# A nanobody against a Brevibacillus HIRAN domain-containing protein

A phenylalanine sits in a loop just past the target's greasy N-terminal helix, offering a flat ring for a binder to surround. The target is a HIRAN domain-containing protein from Brevibacillus, and the binder is a 116-residue nanobody.

Target sequence: MGFISNILSIFGKKTRANADENVVNNFSEDYTDYEEWELLAVGVTFDNEDGTNRQTVLKRCNSGEEITLKRNTSKKYPNAVEIWSKHGQIGHISEKDAAELAPLIDRGKHILAAIKKITGGTNDKPTYGCVLSLQIIHRR

Starting nanobody: QVQLQESGGGLVQAGGSLRLSCVASGRSISFAYMVWFRQAPGKERKFVAAILDTLTAYAESVKGRFTISRDNAKNTVHLQMNSLKPEDTAVYYCHSVNLLVAESYWGKGTQVTVSS

Backbone model:
């Protein structure tokens, strides 16, 4: 109930809704300031073209760090979106998510992308993974 | 991990202008909700303006007079205050909320006094 929680709701946020979970409104409000997407990076175990390994890149990454989404397409993968940190390429957006995301990038949508969480790197789960947070800004 | 430092406050006559700055050190504020609040003596802190990337919002009492902006290269948020009124007198606080890592920080505040 504090005024800070009211302030944090000033901008209309839409998340990628699970329709079964969100019965309040299956249509987004027509008045949305930004969307928030949470995505998993894929292809995180391969080598990059410069010979660096994506797992090594991920070991250097931390939550909150900015990433860059780069379109690098081919005939086979027309929606391909690469994920780049300041330490090198981490991987790709999945083909399923890229089908939705690539058109937004191509239309020039302003997208803030960052690492939400680095996963793995433990004895039980030695392979590093990466959860991304994207904020897709809409102009009104 | 983030420290916020406001500056630019002072004494000004009604109708005048001031420009407040909030400089962040430590983490980049590019992904943060940056908010200005103000607190008059004996009153609760009240929302003034917010910025998230290019999105801005204002309290009704300051719309048309105040403009919030950010300079990501300097890790700084500004509040341009025009047509100041005595009721704008308050300590102005910068507040940072980083939703990606669930962190928030407050500045120490800067006094703005508008004489009639």
């Amino acid at each position: 109930m504090g005024f800070i929680s009211n302030i944090l709701s000033i901008f209309g946020k839409k998340t990628r809704a699970n329709a079964d979970e969100n019965v309040v409104n299956n249509f987004s409000e027509d008045y949305t300031d930004y969307e928030e997407w949470e995505l998993l990076a894929v292809g995180v175990t391969f080598d990059n073209e410069d010979g660096t390994n994506r797992q090594t890149v991920l070991k250097r990454c931390n939550s909150g760090e900015e990433i860059t989404l780069k379109r690098n397409t081919s005939k086979k993968y027309p929606n391909a979106v690469e994920i780049w940190s300041k330490h090198g390429q981490i991987g790709h957006i999945s083909e399923k998510d890229a089908a939705e995301l690539a058109p937004l990038i191509d239309r020039g949508k302003h997208i803030l992308a960052a690492i939400k969480k680095i996963t793995g790197g433990t004895n039980d789960k030695p392979t590093y993974g990466c959860v991304l947070s994207l904020q897709i800004i809409h102009r009104r | 991990q983030v420290q916020l430092q406001e500056s630019g406050g002072g004494l000004v006559q009604a109708g005048g202008s001031l420009r407040l700055s909030c400089v962040a050190s430590g983490r980049s504020i590019s992904f943060a909700y940056m908010v200005w609040f103000r607190q008059a003596p004996g009153k609760e802190r009240k929302f003034v303006a917010a910025i998230l990337d290019t999105l801005t919002a204002y309290a009704e009492s300051v719309k048309g007079r105040f403009t919030i902006s950010r300079d990501n290269a300097k890790n700084t948020v500004h509040l341009q205050m025009n047509s100041l009124k005595p009721e704008d007198t308050a300590v102005y606080y910068c507040h940072s909320v980083n939703l990606l890592v669930a962190e928030s920080y407050w500045g120490k505040g800067t006094q703005v006094t508008v004489s009639s």

All structures and outcomes here are computed predictions, with no affinity measurements behind them. Numbering is sequential along each chain, without an antibody scheme.

That phenylalanine is target F11, initially surrounded by nanobody Y33, A50, L52, L55 and A57. The nanobody's framework meets helix residues F3, I7 and I10, while its F31 and D53 lie against the strand carrying target L112. Every mutation is in the nanobody and is made on the working design, the best so far.

## Trial 1: L99G+V101I

In CDR3, L99 grazes target Y34, and V101 rests on target S63. The pair is predicted to be advantageous and enters the working design. G99 brushes target L8, I101 keeps the S63 contact, and framework R45 leaves target F3. Glycine may let the loop settle more comfortably, but the contacts offer no clear explanation.

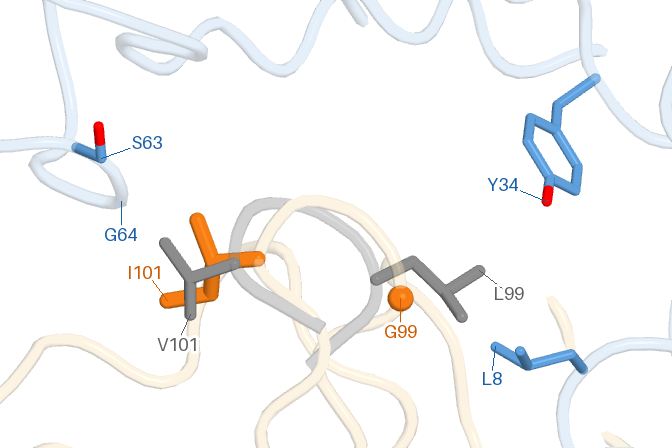
L99G+V101I near target L8, Y34, S63 and G64, with old side chains gray, new ones orange and target residues blue. Dashes in these pictures mark polar contacts in a single prediction; the description keeps to bonds found in a majority of the models.

## Trial 2: D53E+I101V

D53 in CDR2 hydrogen-bonds to target H110 and lies against L112 and I137, while I101 touches target S63. The prediction is severely damaging, with no reliable binding pose, so both are discarded. Since valine merely restores the starting residue, suspicion falls on glutamate, whose extra carbon could misplace the carboxylate.

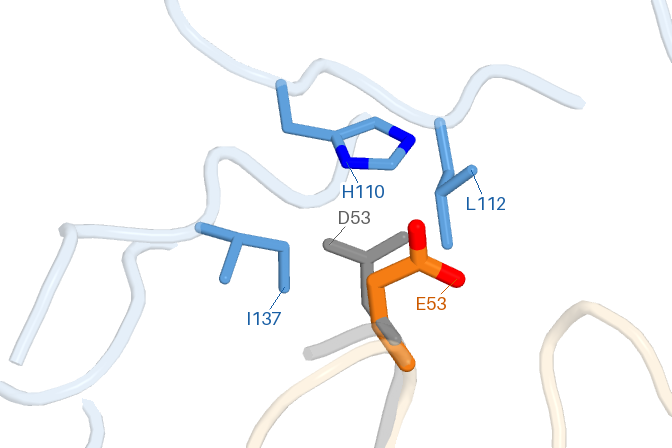
D53E beside target H110, L112 and I137.

## Trial 3: Y33R+L55E

Y33 in CDR1 contacts target I7, L8 and F11, hydrogen-bonding to Y34 and the L8 backbone. L55 in CDR2 meets target F11, D33, Y34 and I137. This pair is predicted to be highly damaging and is dropped. No dependable complex emerges, plausibly because charges are costly to bury around F11, and glutamate would also face acidic D33.

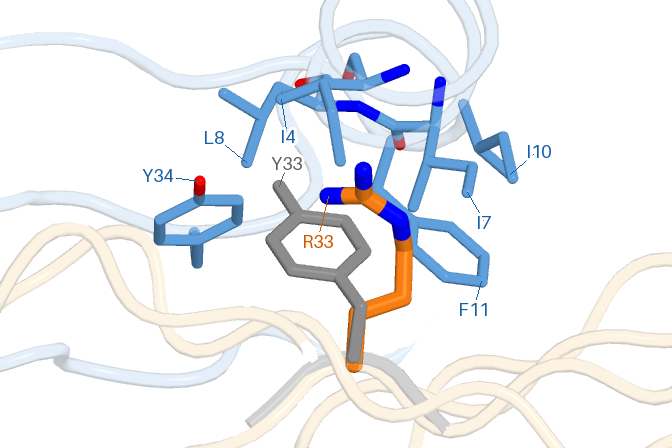
Y33R laid onto the earlier design's pose, near target I7, L8, F11 and Y34.

## Trial 4: V97L

V97 in CDR3 sits against target I7 and L8. Leucine is predicted to be tolerated, with essentially no change, and valine stays. The longer side chain also reaches target I4, so the helix appears to have room for it, although the added contact brings no evident gain.

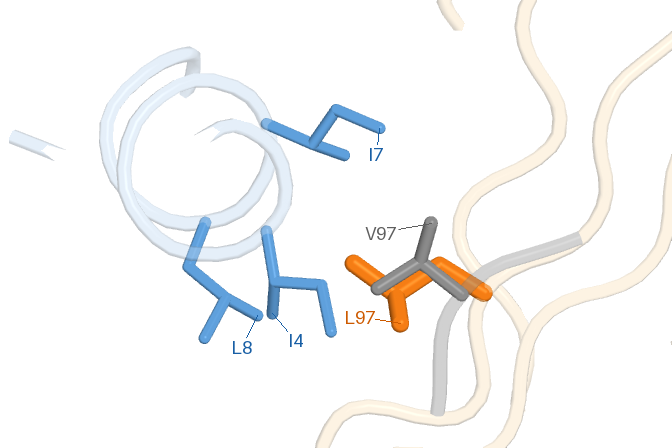
V97L against target I4, I7 and L8.

## Trial 5: L55I+S104L

L55 spans target F11, D33, Y34 and I137, whereas S104 in CDR3 only skims target I4. Together the mutations are predicted to be damaging, and neither is kept. I55 loses Y34 and I137, L104 still just skims I4, and nanobody Y33 slips off target I7. Isoleucine branches nearer the backbone and may lack leucine's reach.

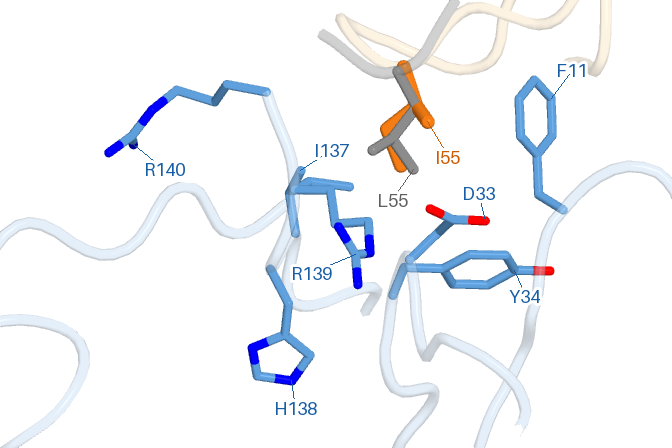
L55I near target F11, D33, Y34 and I137.

## Trial 6: F31Y+A57V

F31 in CDR1 covers target E66, L112 and A114, and A57 in CDR2 touches target F11. A strongly damaging effect is predicted, leaving the working design unchanged. The variant has no trustworthy pose. Tyrosine's hydroxyl might fit poorly against the strand, but the two mutations cannot be judged separately.

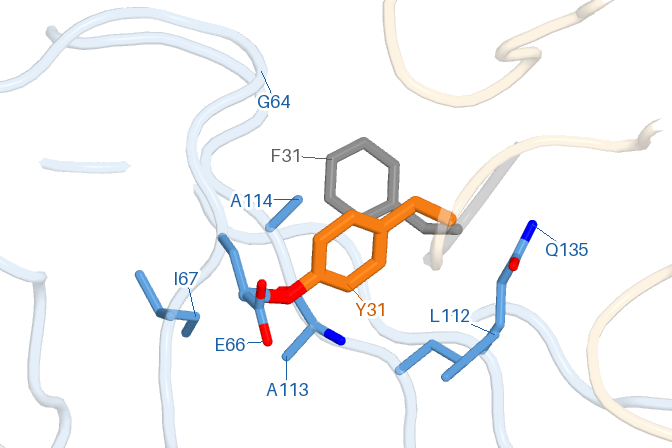
F31Y near target E66, L112, A113 and A114.

## Trial 7: S30E+F31L

S30 in CDR1 lightly touches target L112, next to F31 on target E66, L112 and A114. Predicted to be very damaging, this pair is set aside. Its placement on the target is uncertain, though one possible cause is repulsion between the new glutamate and target E66.

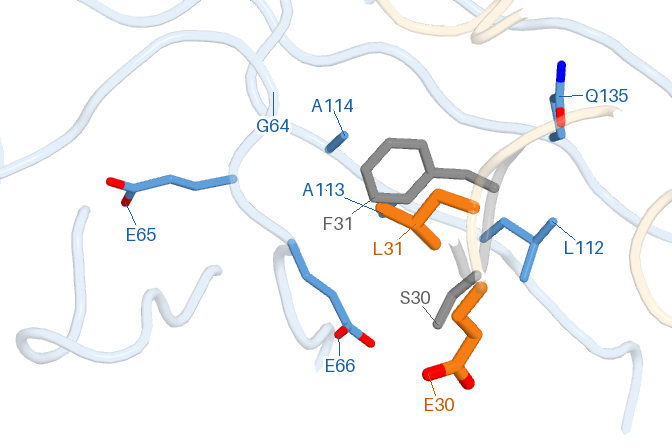
S30E+F31L near target E65, E66, L112 and A114.

## Trial 8: S30N+Y33I

S30 makes only a glancing contact with target L112. Y33 lies on target I7, L8 and F11, with hydrogen bonds to Y34 and the L8 backbone. The combination is predicted to be advantageous, and both carry forward. N30 brushes E66 and L112, while I33 keeps the hydrophobic contacts without the hydrogen bonds. Those bonds seem dispensable when a compact nonpolar side chain fills the space, although N30 may share the credit.

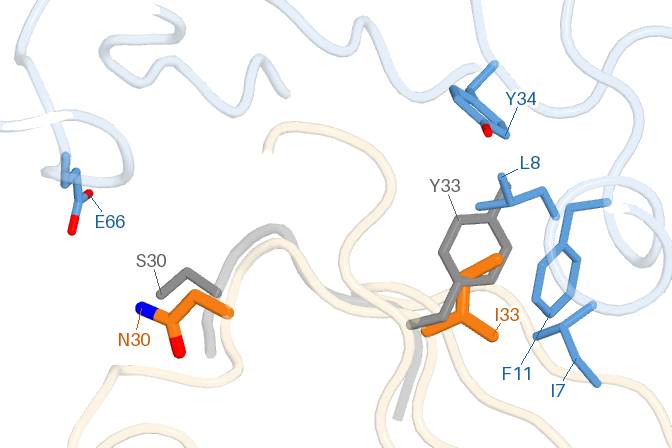
S30N+Y33I near target I7, L8, F11, Y34 and E66.

## Trial 9: A57I+S104D

A57 touches target F11, and S104 now rests on target I4. The pair is predicted to be tolerated without a gain, so it is not adopted. I57 adds target I10, and D104 remains against I4. These positions may be open enough to accept bulk and charge, respectively.

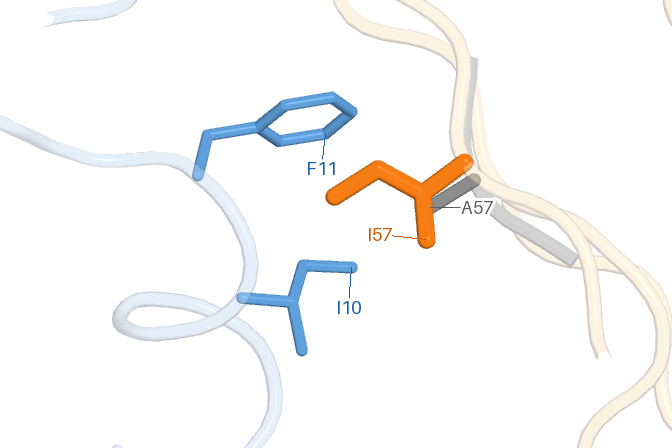
A57I beside target I10 and F11.

## Trial 10: T54S+L100Q

T54 in CDR2 grazes target I137, R139 and R140, and L100 in CDR3 leans on target K116. The predicted effect is heavily damaging, and both are discarded. No convincing pose remains. Lysine has a long hydrocarbon stem that may prefer leucine to polar glutamine, though losing threonine's methyl group could also matter.

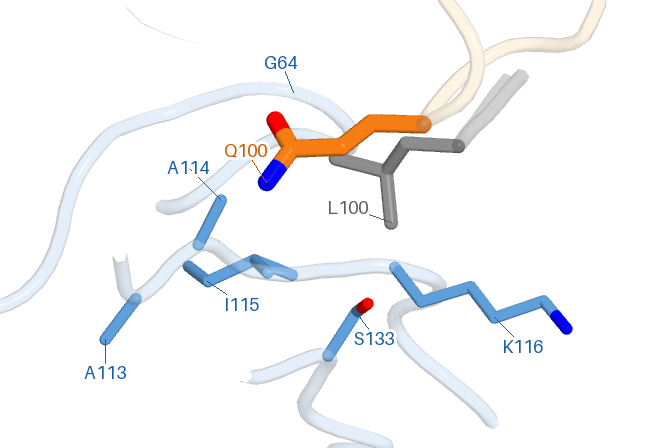
L100Q laid onto the earlier design's pose, near target A114, K116 and S133.

## Trial 11: I33V+D53L

I33 contacts target I7, L8 and F11, while D53 bonds to target H110 beside L112 and I137. These mutations are predicted to be severely damaging and are not retained. V33 keeps only I7, and L53 keeps L112 and I137 but cannot hydrogen-bond to H110. Either loss could be responsible, and a new contact between nanobody V97 and target I4 does not compensate.

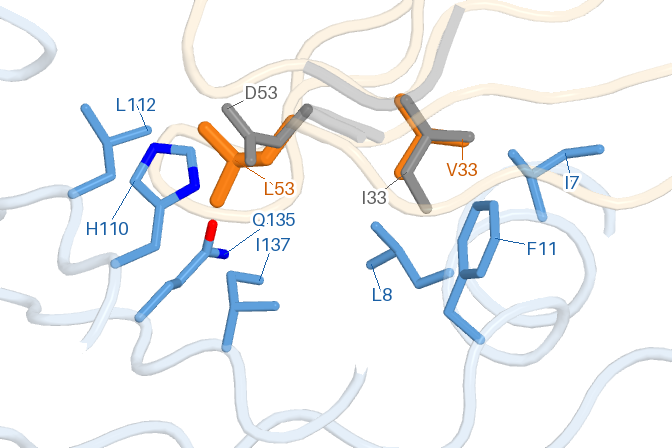
I33V+D53L near target I7, L8, F11, H110, L112 and I137.

## Trial 12: A50Q+L55I

In CDR2, A50 nestles against target I10 and F11, and L55 meets target F11, D33, Y34 and I137. The outcome is predicted to be highly damaging, with no credible pose, and the working design stands. Glutamine may crowd a small nonpolar space, compounding any cost of L55I, which also appeared in the damaging trial 5.

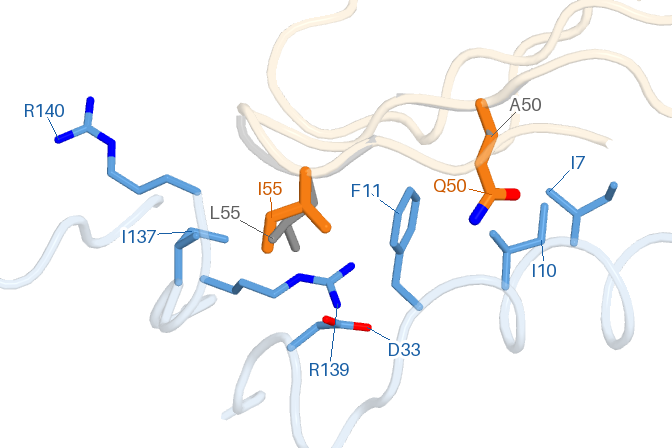
A50Q+L55I laid onto the earlier design's pose, near target I10, F11, D33 and I137.

## Trial 13: F31H+G99V

F31 lies across target E66, L112, A113 and A114, while G99 scarcely reaches target L8. This pair is predicted to be damaging and is dropped. H31 hydrogen-bonds to E66 and the A113 backbone but loses A114. V99 presses on L8, while nanobody V97 leaves L8 and L100 leaves target K116. The new bonds may not repay burying a polar ring, or valine may displace CDR3.

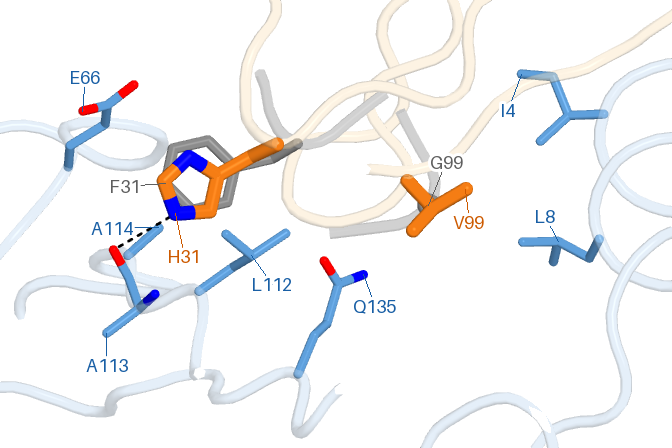
F31H+G99V near target L8, E66, L112, A113 and A114.

## Trial 14: F31L

F31 again starts on target E66, L112, A113 and A114. Leucine alone is predicted to be advantageous and joins the working design. It keeps all but A113, and nanobody D53 now packs against target H110. A smaller hydrophobic side chain may let the loops seat more snugly. This also points toward S30E as the problem in trial 7, although the surrounding sequence has since changed.

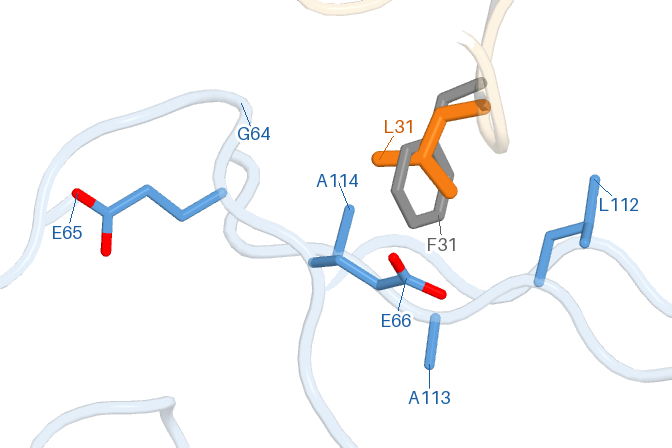
F31L against target E66, L112, A113 and A114.

## Trial 15: V97L+L100V

V97 touches target I7 and L8, and L100 touches target K116 and S133. The prediction is advantageous, so both are kept. L97 adds I4, and V100 adds A114. Nanobody H95 gains target I7, N98 hydrogen-bonds to the target G64 backbone, and I101 reaches G64, while I33 loses F11 and S104 loses I4. CDR3 appears to reseat. V97L alone was neutral earlier, so the gain may come from L100V or the combination.

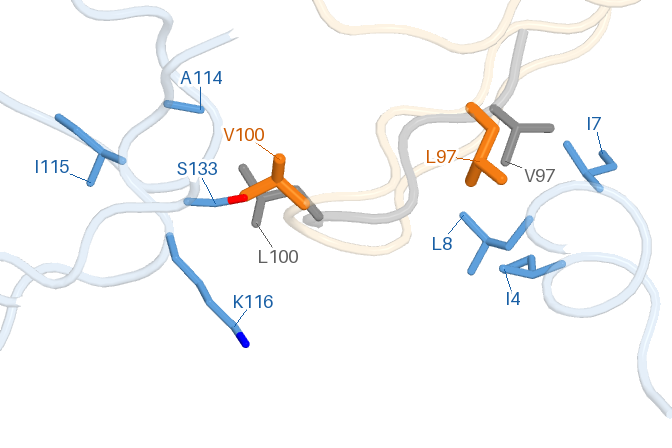
V97L+L100V near target I4, I7, L8, A114, K116 and S133.

## The final design

The best design carries S30N+F31L+Y33I+V97L+L99G+L100V+V101I. It is predicted to be far better than the start, with a confidently modelled interface in which N30 hydrogen-bonds to target E66.

Final nanobody: QVQLQESGGGLVQAGGSLRLSCVASGRSINLAIMVWFRQAPGKERKFVAAILDTLTAYAESVKGRFTISRDNAKNTVHLQMNSLKPEDTAVYYCHSLNGVIAESYWGKGTQVTVSS

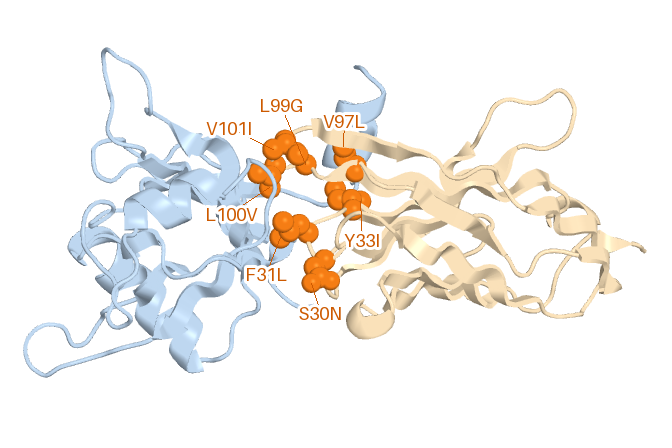
The final complex, with the target pale blue, the nanobody pale orange and side chains that differ from the start as orange spheres.

## What this target wants

The predictions favor nonpolar cover for the target's helix and F11. Nanobody I33 and L97 meet I7 and L8, supported on the helix by F37, F47, H95 and W106, while A50, L52, L55 and A57 surround F11. Along the target's strands, they favor medium-sized aliphatic side chains, with leucine at 31 and valine at 100. Polar partners belong at specific points: D53 for target H110, N30 for E66 and N98 for the G64 backbone. Glycine at 99 and isoleucine at 101 accompany the better CDR3, while 57 and 104 appear permissive.

The predictions argue against charges around F11, an acid near target E66, polar replacements at 31, 50 or 100, shortening I33, and replacing D53 or L55. These warnings come from paired mutations, so each is an inference. Extra contacts or hydrogen bonds alone do not ensure better predicted binding.